# Mutating an antibody Fv against a DUF2007 protein

Our target was a DUF2007 domain-containing protein from Bacteroidota.

Target sequence: MNNNEDIVVAKVYDDIGAATSAKEKLEEAGIKAIVDDMNVAGMTPLAGIEIRVFAHDLDATTRILEEI

Starting Fv, with its heavy chain (HC) and light chain (LC) each numbered sequentially: VH: EVQLVESGGGLVQPGGSLRLSCAASGYTFSSKSFHWVRQAPGKGLEWIGGINSYSGRTIFSPKFKGRFTISADTSKNTAYLQMNSLRAEDTAVYYCARILNVYSFYYWGQGTLVTVSS VL: DIQMTQSPSSLSASVGDRVTITCRASSSSDFSYFHWYQQKPGKAPKLLIYSNYKLQSGVPSRFSGSRSGTDFTLTISSLQPEDFATYYCQQYDYERLASTFGQGTKVEIK

The predicted pose of the binder on its target:
């Protein structure tokens, strides 16, 4: 458990159902993920829904989300 | 410079209702939600809930879910807190806040006092 | 729900003292993060430390934060007269979608 590790944005969705499904697929692969639609970092679209993961999971997350 | 101004506070009888407003000015690209935090006299801070003003989605502390509602008007860059069935323990200063990183509340208004008394 | 307990509830210290305030959460998840706030009488809270240990821009470097599990600590390395205030910790837990503040610690300058 890494209580101090930053969470990073892996992908942005415009539909909460799609974001929730992506989170479920990541968790099936053993990757812990969150859905965040209250805080939009940087240049993310204002209506965007963020999937965030620990930084160390970003590469694996990207690969999984491209398959779906 | 980001500014938040709360309004709508005042004296209300138990069982009554009150709507608070939070008008935002200035721009921050890192925050698109409004949050309400209250503080009873001489007491600590208590988060009520928040709204993403662009999507309309809300989150609430379980304590306040059902009693209070949050709405927003994006054309006025304003959020609202509707409080119903008010009780004496709802007497507090009500702050509007906006988050930055990981739900840290960076932007705060000056607060508006709500007094619930017979 | 999550309970946040600060220790001590109040303290008095002299200018130049090292001050430590501890916040303990009843639980946390892998996606929980802690913040510290300073509040002076009649004013809104001011963010000091975010994401467990990160110093907010404009906050003096004498303030620092650290976290170990459910324990979260604010340290003021050399107390200054302007540091008289009440300090609050906060946890946000993405799994519970809940934000909780501690009850506060009042720091008085002797």
């Amino acid at each position: 458990m890494n209580n101090n590790e930053d969470i990073v944005v892996a992908k942005v969705y415009d539909d909460i159902g799609a974001a929730t499904s992506a989170k479920e697929k990541l968790e099936e692969a053993g990757i812990k993920a969150i859905v965040d639609d209250m805080n939009v970092a940087g240049m993310t679209p204002l209506a965007g829904i963020e999937i965030r993961v620990f930084a160390h999971d970003l590469d694996a997350t990207t690969r999984i989300l491209e398959e779906i | 410079e980001v500014q938040l101004v709360e309004s709508g506070g005042g004296l209300v009888q138990p069982g009554g209702s009150l709507r608070l407003s939070c008008a935002a000015s200035g721009y921050t690209f890192s925050s698109k939600s409004f949050h309400w935090v209250r503080q009873a006299p001489g007491k600590g801070l208590e988060w009520i809930g928040g709204i993403n003003s662009y999507s309309g989605r809300t989150i609430f502390s379980p304590k306040f879910k059902g009693r209070f509602t949050i709405s927003a008007d994006t054309s006025k860059n304003t959020a609202y807190l509707q409080m119903n069935s008010l009780r004496a323990e709802d007497t507090a200063v009500y702050y509007c806040a906006r988050i930055l990183n990981v739900y840290s509340f960076y932007y705060w208004g000056q607060g508006t006092l709500v007094t619930v008394s017979s | 729900d999550i309970q946040m307990t600060q220790s001590p509830s109040s303290l008095s210290a002299s200018v130049g003292d090292r001050v430590t305030i501890t916040c303990r959460a009843s639980s946390s998840s892998d996606f929980s993060y802690f913040h510290w706030y300073q509040q002076k009488p009649g004013k809104a809270p001011k963010l000091l430390i975010y994401s467990n240990y990160k110093l907010q821009s404009g906050v003096p470097s004498r303030f620092s934060g650290s976290r170990s599990g459910t324990d979260f600590t604010l340290t003021i390395s050399s107390l200054q007269p302007e540091d008289f205030a009440t300090y609050y910790c906060q946890q946000y837990d993405y799994e519970r979608l809940a934000s909780t503040f501690g009850q506060g610690t009042k720091v008085e300058i002797k």

Every structure here was modelled, and every statement about binding is a prediction from those models, not a measurement.

## HC F29S and LC Y33F

We began with F to S at HC position 29 and Y to F at LC position 33. Together, they appeared binding-neutral in the model. HC F29 had only grazed target V40 and G42. LC F33 still rested against target I7 but lost the tyrosine's hydrogen bond to the E5 backbone, suggesting that bond was dispensable. The starting Fv remained the working design.

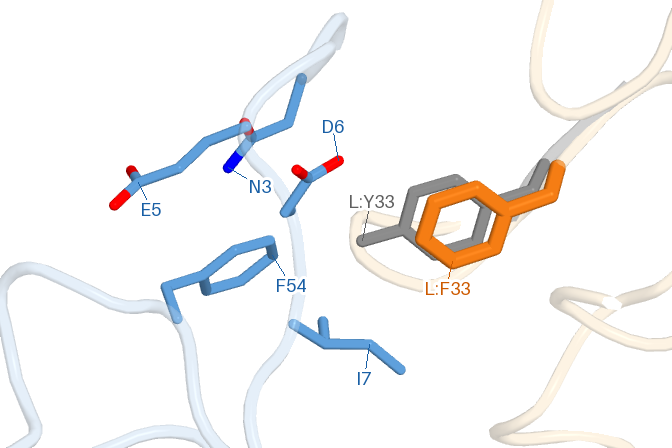
LC Y33F, with the old side chain gray, the new one orange, and target residues including E5 and I7 blue. Dashes in these pictures mark polar contacts in a single prediction; the text goes by what most predictions agree on, which may be fewer bonds.

## HC N101D and LC Y33E

The variant with N to D at HC position 101 and Y to E at LC position 33 was predicted to bind better, and became the working design. LC E33 kept the contact with target I7, while HC D101 brushed N39 and now R52, a plausible partner for an acid. The pose also shifted: HC Y54, R57 and Y103 picked up target V40, M38 and D36, respectively, and LC R67 left N3. Neither mutation could claim the credit alone.

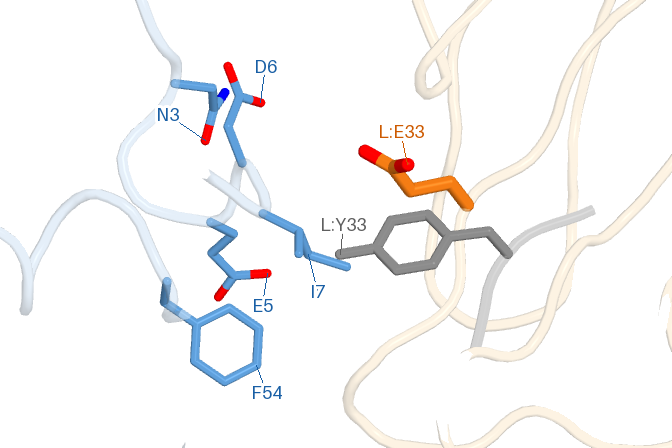
LC Y33E near target E5, D6 and I7.

## HC S30R and LC F31R

Next came S to R at HC position 30 and F to R at LC position 31. Predicted binding went sharply downward, and we kept neither. The model could not place the binder reliably. HC S30 had been peripheral, but LC F31 had nestled among target I7, K32, A33, I34, V53 and F54. A charged arginine probably suited that largely nonpolar patch poorly.

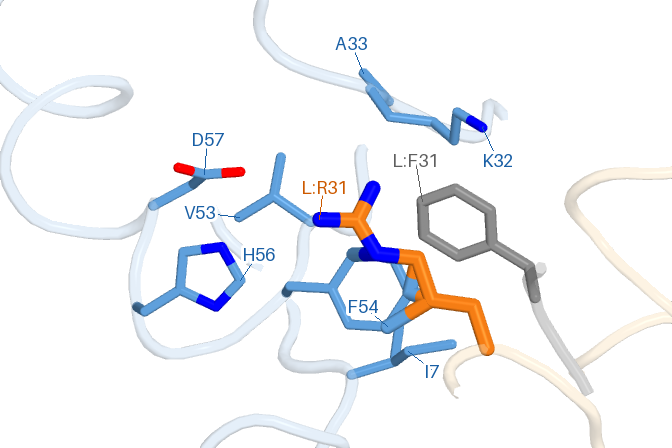
LC F31R with target I7, K32, A33, V53 and F54.

## HC N52R and LC F31S

Changing N to R at HC position 52 and F to S at LC position 31 made the binder much less sticky in the prediction, so the working design stood. No trustworthy pose emerged. HC N52 had hydrogen-bonded to the target's D37 backbone and lain against M38, where arginine may have been too bulky. Serine, meanwhile, could hardly fill the space left by the LC F31 ring.

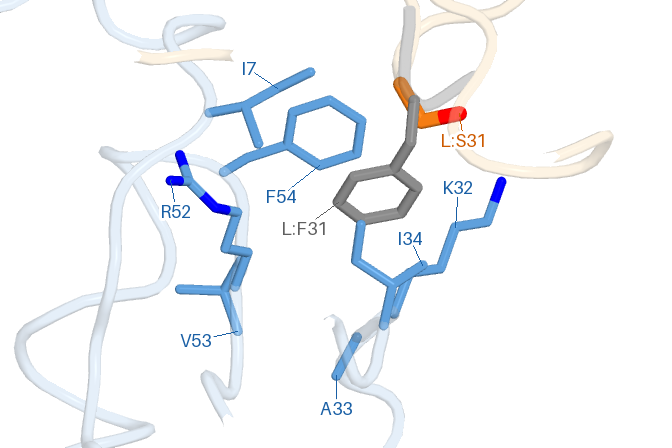
LC F31S laid onto the working design's pose, with target I7, I34, V53 and F54.

## HC Y54F and LC F31K

After Y to F at HC position 54 and F to K at LC position 31, the modelled interface was plausibly far less stable, and we set the design aside. Its placement was uncertain. HC Y54, which had touched target V40 and P45, lost only a hydroxyl. The likelier cause was therefore the flexible, charged lysine replacing the LC ring.

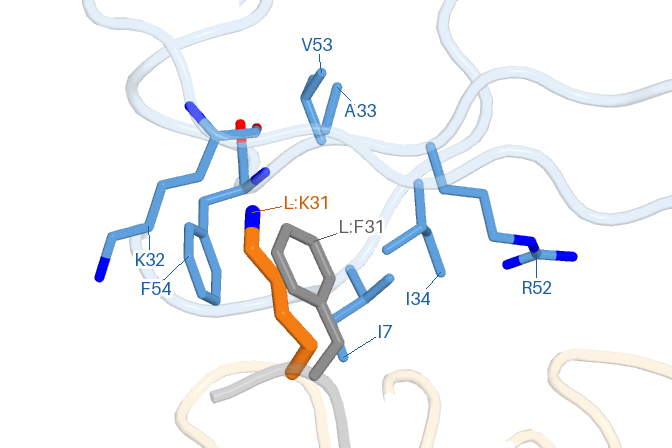
LC F31K overlaid on the working design's pose, beside target I7, K32 and F54.

## LC F31N and LC S32A

F to N at LC position 31, with S to A at LC position 32, was expected to strongly disfavor complex formation, and was dropped. Again there was no dependable pose. LC S32 had merely skimmed target I7, so suspicion fell on position 31, where even an uncharged polar side chain seemed a poor substitute for phenylalanine.

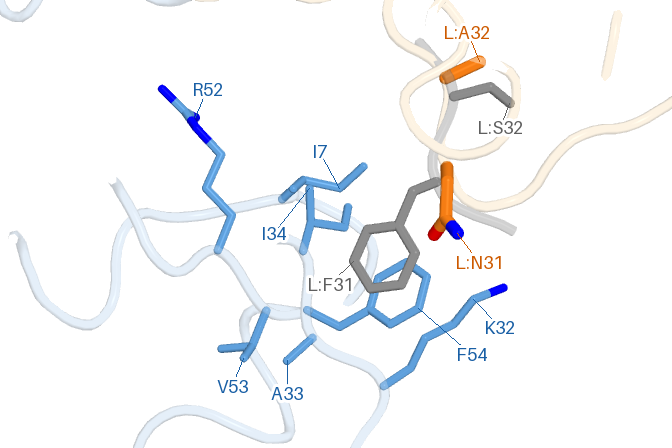
LC F31N and S32A near target I7, I34 and F54.

## HC Y103H and LC L97R

Taken together, Y to H at HC position 103 and L to R at LC position 97 appeared to favor binding in the model, giving a new working design. HC H103 kept the tyrosine's hydrogen bond to target D36 and its packing on D36 and M38, and added N39. LC L97 had lacked a steady partner, whereas R97 formed a salt bridge with target D37. That charge pairing may have helped offset the contacts that HC Y54 lost with V40 and HC R57 with M38.

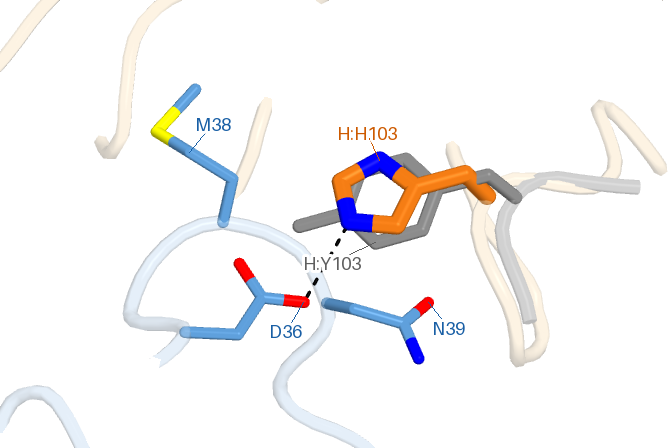
HC Y103H with target D36, M38 and N39.

## HC D101G and LC Y53R

The design with D to G at HC position 101 and Y to R at LC position 53 was predicted to bind about as well, and was not adopted. HC D101 had by now hydrogen-bonded to target N39 and formed a salt bridge with R52; glycine reached both through its backbone. LC R53 stayed against target N3 and turned a hydrogen bond with D6 into a salt bridge, but LC K54 lost its own bridge to D6. With other contacts coming and going too, this looked like an even trade.

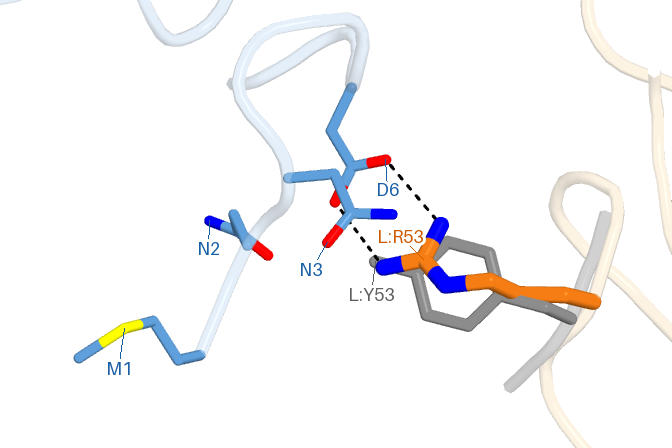
LC Y53R beside target N3 and D6.

## HC S33T, HC Y54W and HC I99Q

Three HC mutations followed: S to T at position 33, Y to W at position 54, and I to Q at position 99. Predicted binding moved upward, and all three entered the working design. The larger HC W54 ring extended from target L46 to A47. HC Q99 settled against V40, where isoleucine had only brushed M38 and N39, and HC R57 gained I49.

There were costs. HC T33 gave up serine's hydrogen bond to the target's M38 backbone, HC N52 switched its backbone partner from D37 to M38, and HC D101 retained just a backbone hydrogen bond to R52. Broader packing along this target loop may have outweighed those losses.

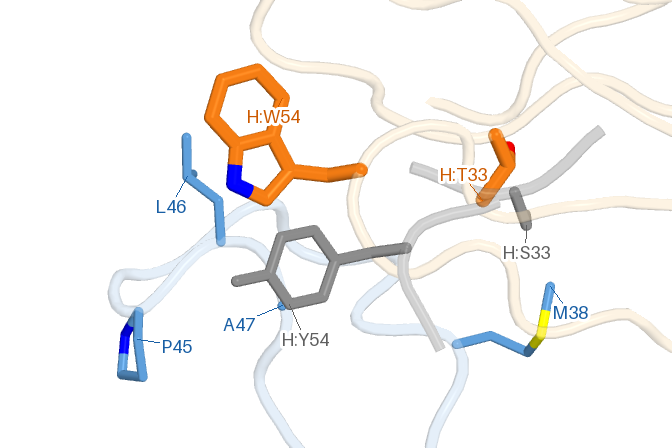
HC Y54W and S33T with target M38, L46 and A47.

## HC K32Y, HC N52I and HC T58L

On the HC, K to Y at position 32, N to I at position 52, and T to L at position 58 left the binder predicted to be less sticky, and none was kept. HC Y32 lost lysine's contact with target L46. HC I52 touched M38 and V40 but lost asparagine's hydrogen bond to the M38 backbone, while HC L58 found no lasting partner. HC T33 and Q99 gained bonds to that backbone, apparently too little to make up for these losses and for lost packing on target V40 and I49.

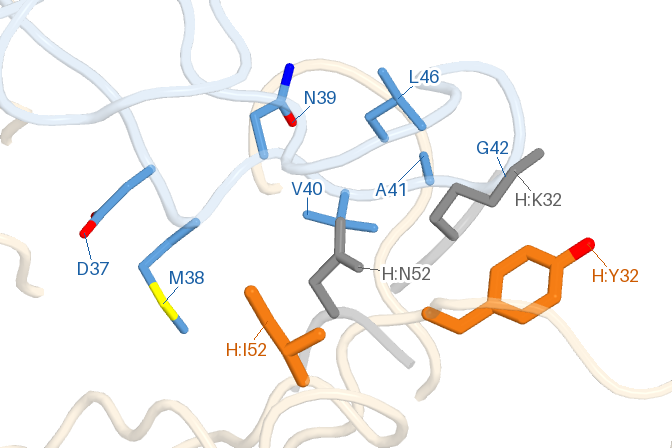
HC N52I and K32Y near target M38, V40 and L46.

## HC K32T and LC E33F

With K to T at HC position 32 and E to F at LC position 33, the computed interface was plausibly much less stable, so the working design stayed. The short HC T32 no longer reached target L46, though LC F33 still touched I7. Elsewhere, HC H103 lost M38 and LC F31 lost V53, while some polar contacts formed. These changes did not clearly explain so large a drop.

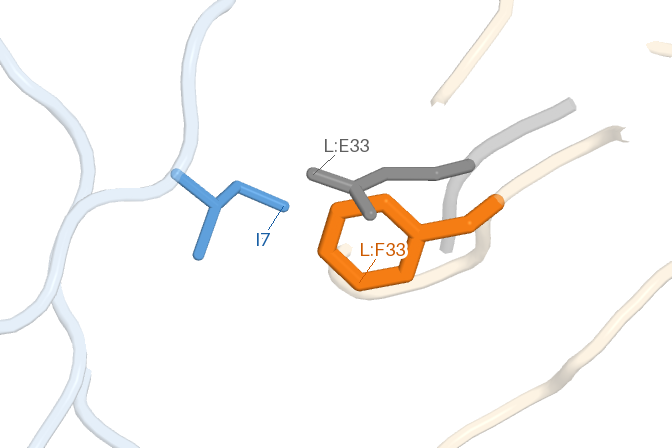
LC E33F against target I7.

## HC K32Y, HC L100D and LC E33V

K to Y at HC position 32, L to D at HC position 100, and E to V at LC position 33 were expected to leave complex formation largely unaffected, and were not carried forward. HC Y32 traded target L46 for A41 and G42, HC D100 stayed marginal like the leucine, and LC V33 let go of I7. New polar contacts, including a salt bridge from HC D101 to target R52, may have compensated. Neither HC K32 nor LC E33 seemed indispensable.

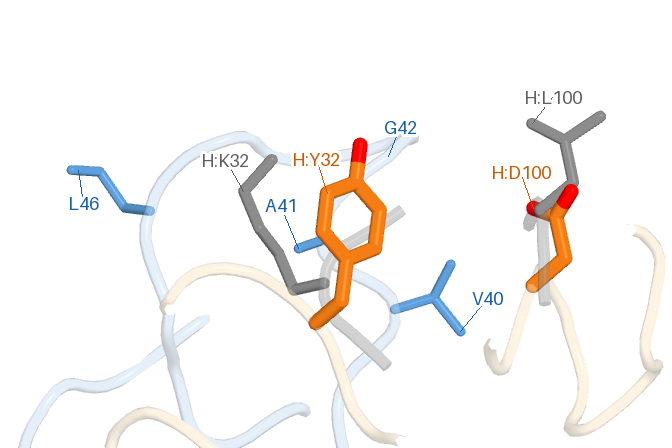
HC K32Y and L100D near target V40, A41, G42 and L46.

## HC W54Y and HC L100D

Jointly, W to Y at HC position 54 and L to D at HC position 100 appeared binding-neutral in the prediction, leaving the working design unchanged. HC Y54 lost target A47 but covered V40, P45 and L46 and hydrogen-bonded to the P45 backbone. HC D100 only grazed N39. Either ring seemed workable here, which cautioned against crediting tryptophan alone for the earlier gain.

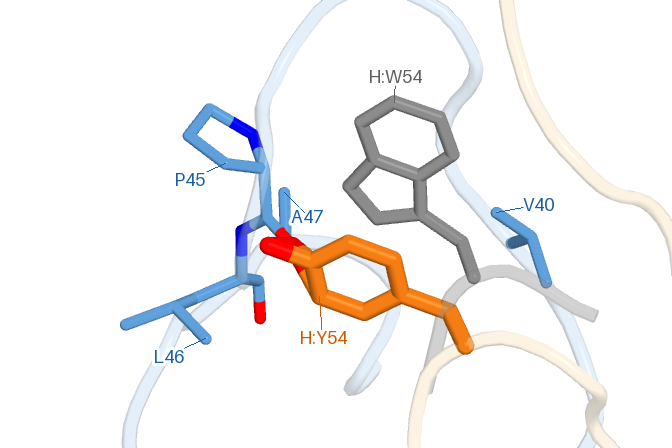
HC W54Y with target V40, P45, L46 and A47.

## HC N52H and LC F31K

The variant with N to H at HC position 52 and F to K at LC position 31 was predicted to bind far worse, and was discarded. It had no convincing pose. Histidine may have disturbed the hydrogen bond from HC N52 to the target's M38 backbone, but losing LC F31 was the feature shared with several earlier collapses.

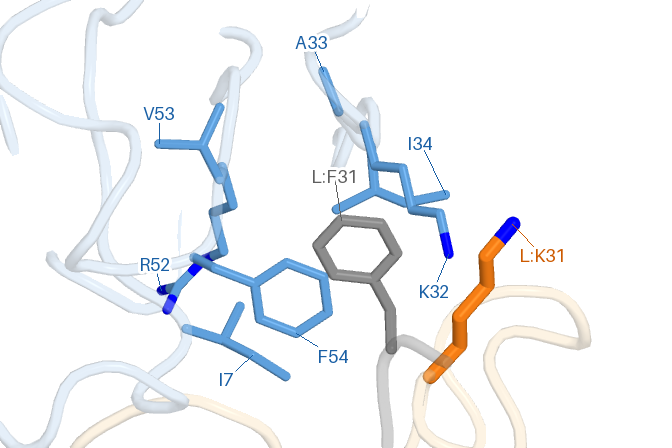
LC F31K superimposed on the working design's pose, among target I7, I34, V53 and F54.

## HC L100F, HC D101V and LC E33F

Then came L to F at HC position 100, D to V at HC position 101, and E to F at LC position 33. Predicted binding headed steeply downward, and the working design held. Without a credible pose, the cause remained unclear. HC L100 had lightly touched target V40 and A41, HC D101 had bonded to R52 through its backbone, and LC E33 had rested on I7. Both designs exchanging LC E33 for phenylalanine fared badly, although that ring had been tolerated in place of the original tyrosine.

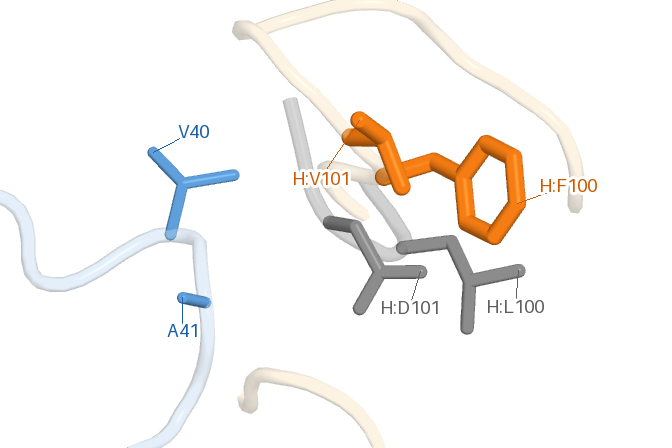
HC D101V and L100F laid onto the working design's pose, near target V40 and A41.

## What this target wants from a binder

The best design carried HC S33T, Y54W, I99Q, N101D and Y103H, with LC Y33E and L97R. Its interface was confidently modelled, and it was predicted to bind far better than the start.

Its sequence was: VH: EVQLVESGGGLVQPGGSLRLSCAASGYTFSSKTFHWVRQAPGKGLEWIGGINSWSGRTIFSPKFKGRFTISADTSKNTAYLQMNSLRAEDTAVYYCARQLDVHSFYYWGQGTLVTVSS VL: DIQMTQSPSSLSASVGDRVTITCRASSSSDFSEFHWYQQKPGKAPKLLIYSNYKLQSGVPSRFSGSRSGTDFTLTISSLQPEDFATYYCQQYDYERRASTFGQGTKVEIK

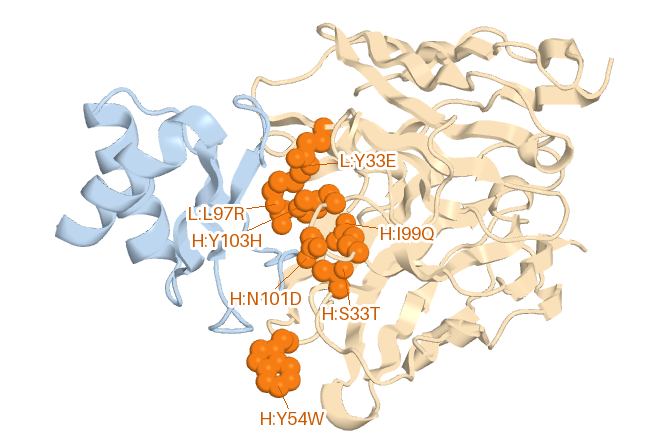
The whole final complex, with the target pale blue, the binder pale orange, and side chains differing from the start as orange spheres.

Above all, the predictions favored keeping phenylalanine at LC position 31, on the patch around target I7, I34, V53 and F54, with LC Y94 sharing I7 and I34. Every polar or charged replacement for F31 came with a large predicted loss, although always alongside another mutation.

Along the target loop from D37 to G48, the favored designs had tryptophan or tyrosine at HC 54, glutamine at HC 99 against V40, and HC N52 and R57 bonding to the backbone, with HC I59 packing on M38. They also offered partners to the target's charges: HC H103 for D36, LC R97 for D37, LC Y53 and K54 for D6, and LC D30 for K32.

The predictions tolerated aspartate at HC 100, glycine at HC 101 and valine at LC 33 in the combinations tried. They argued against removing the LC 31 ring and, more tentatively, against replacing HC N52 or exchanging LC E33 for phenylalanine.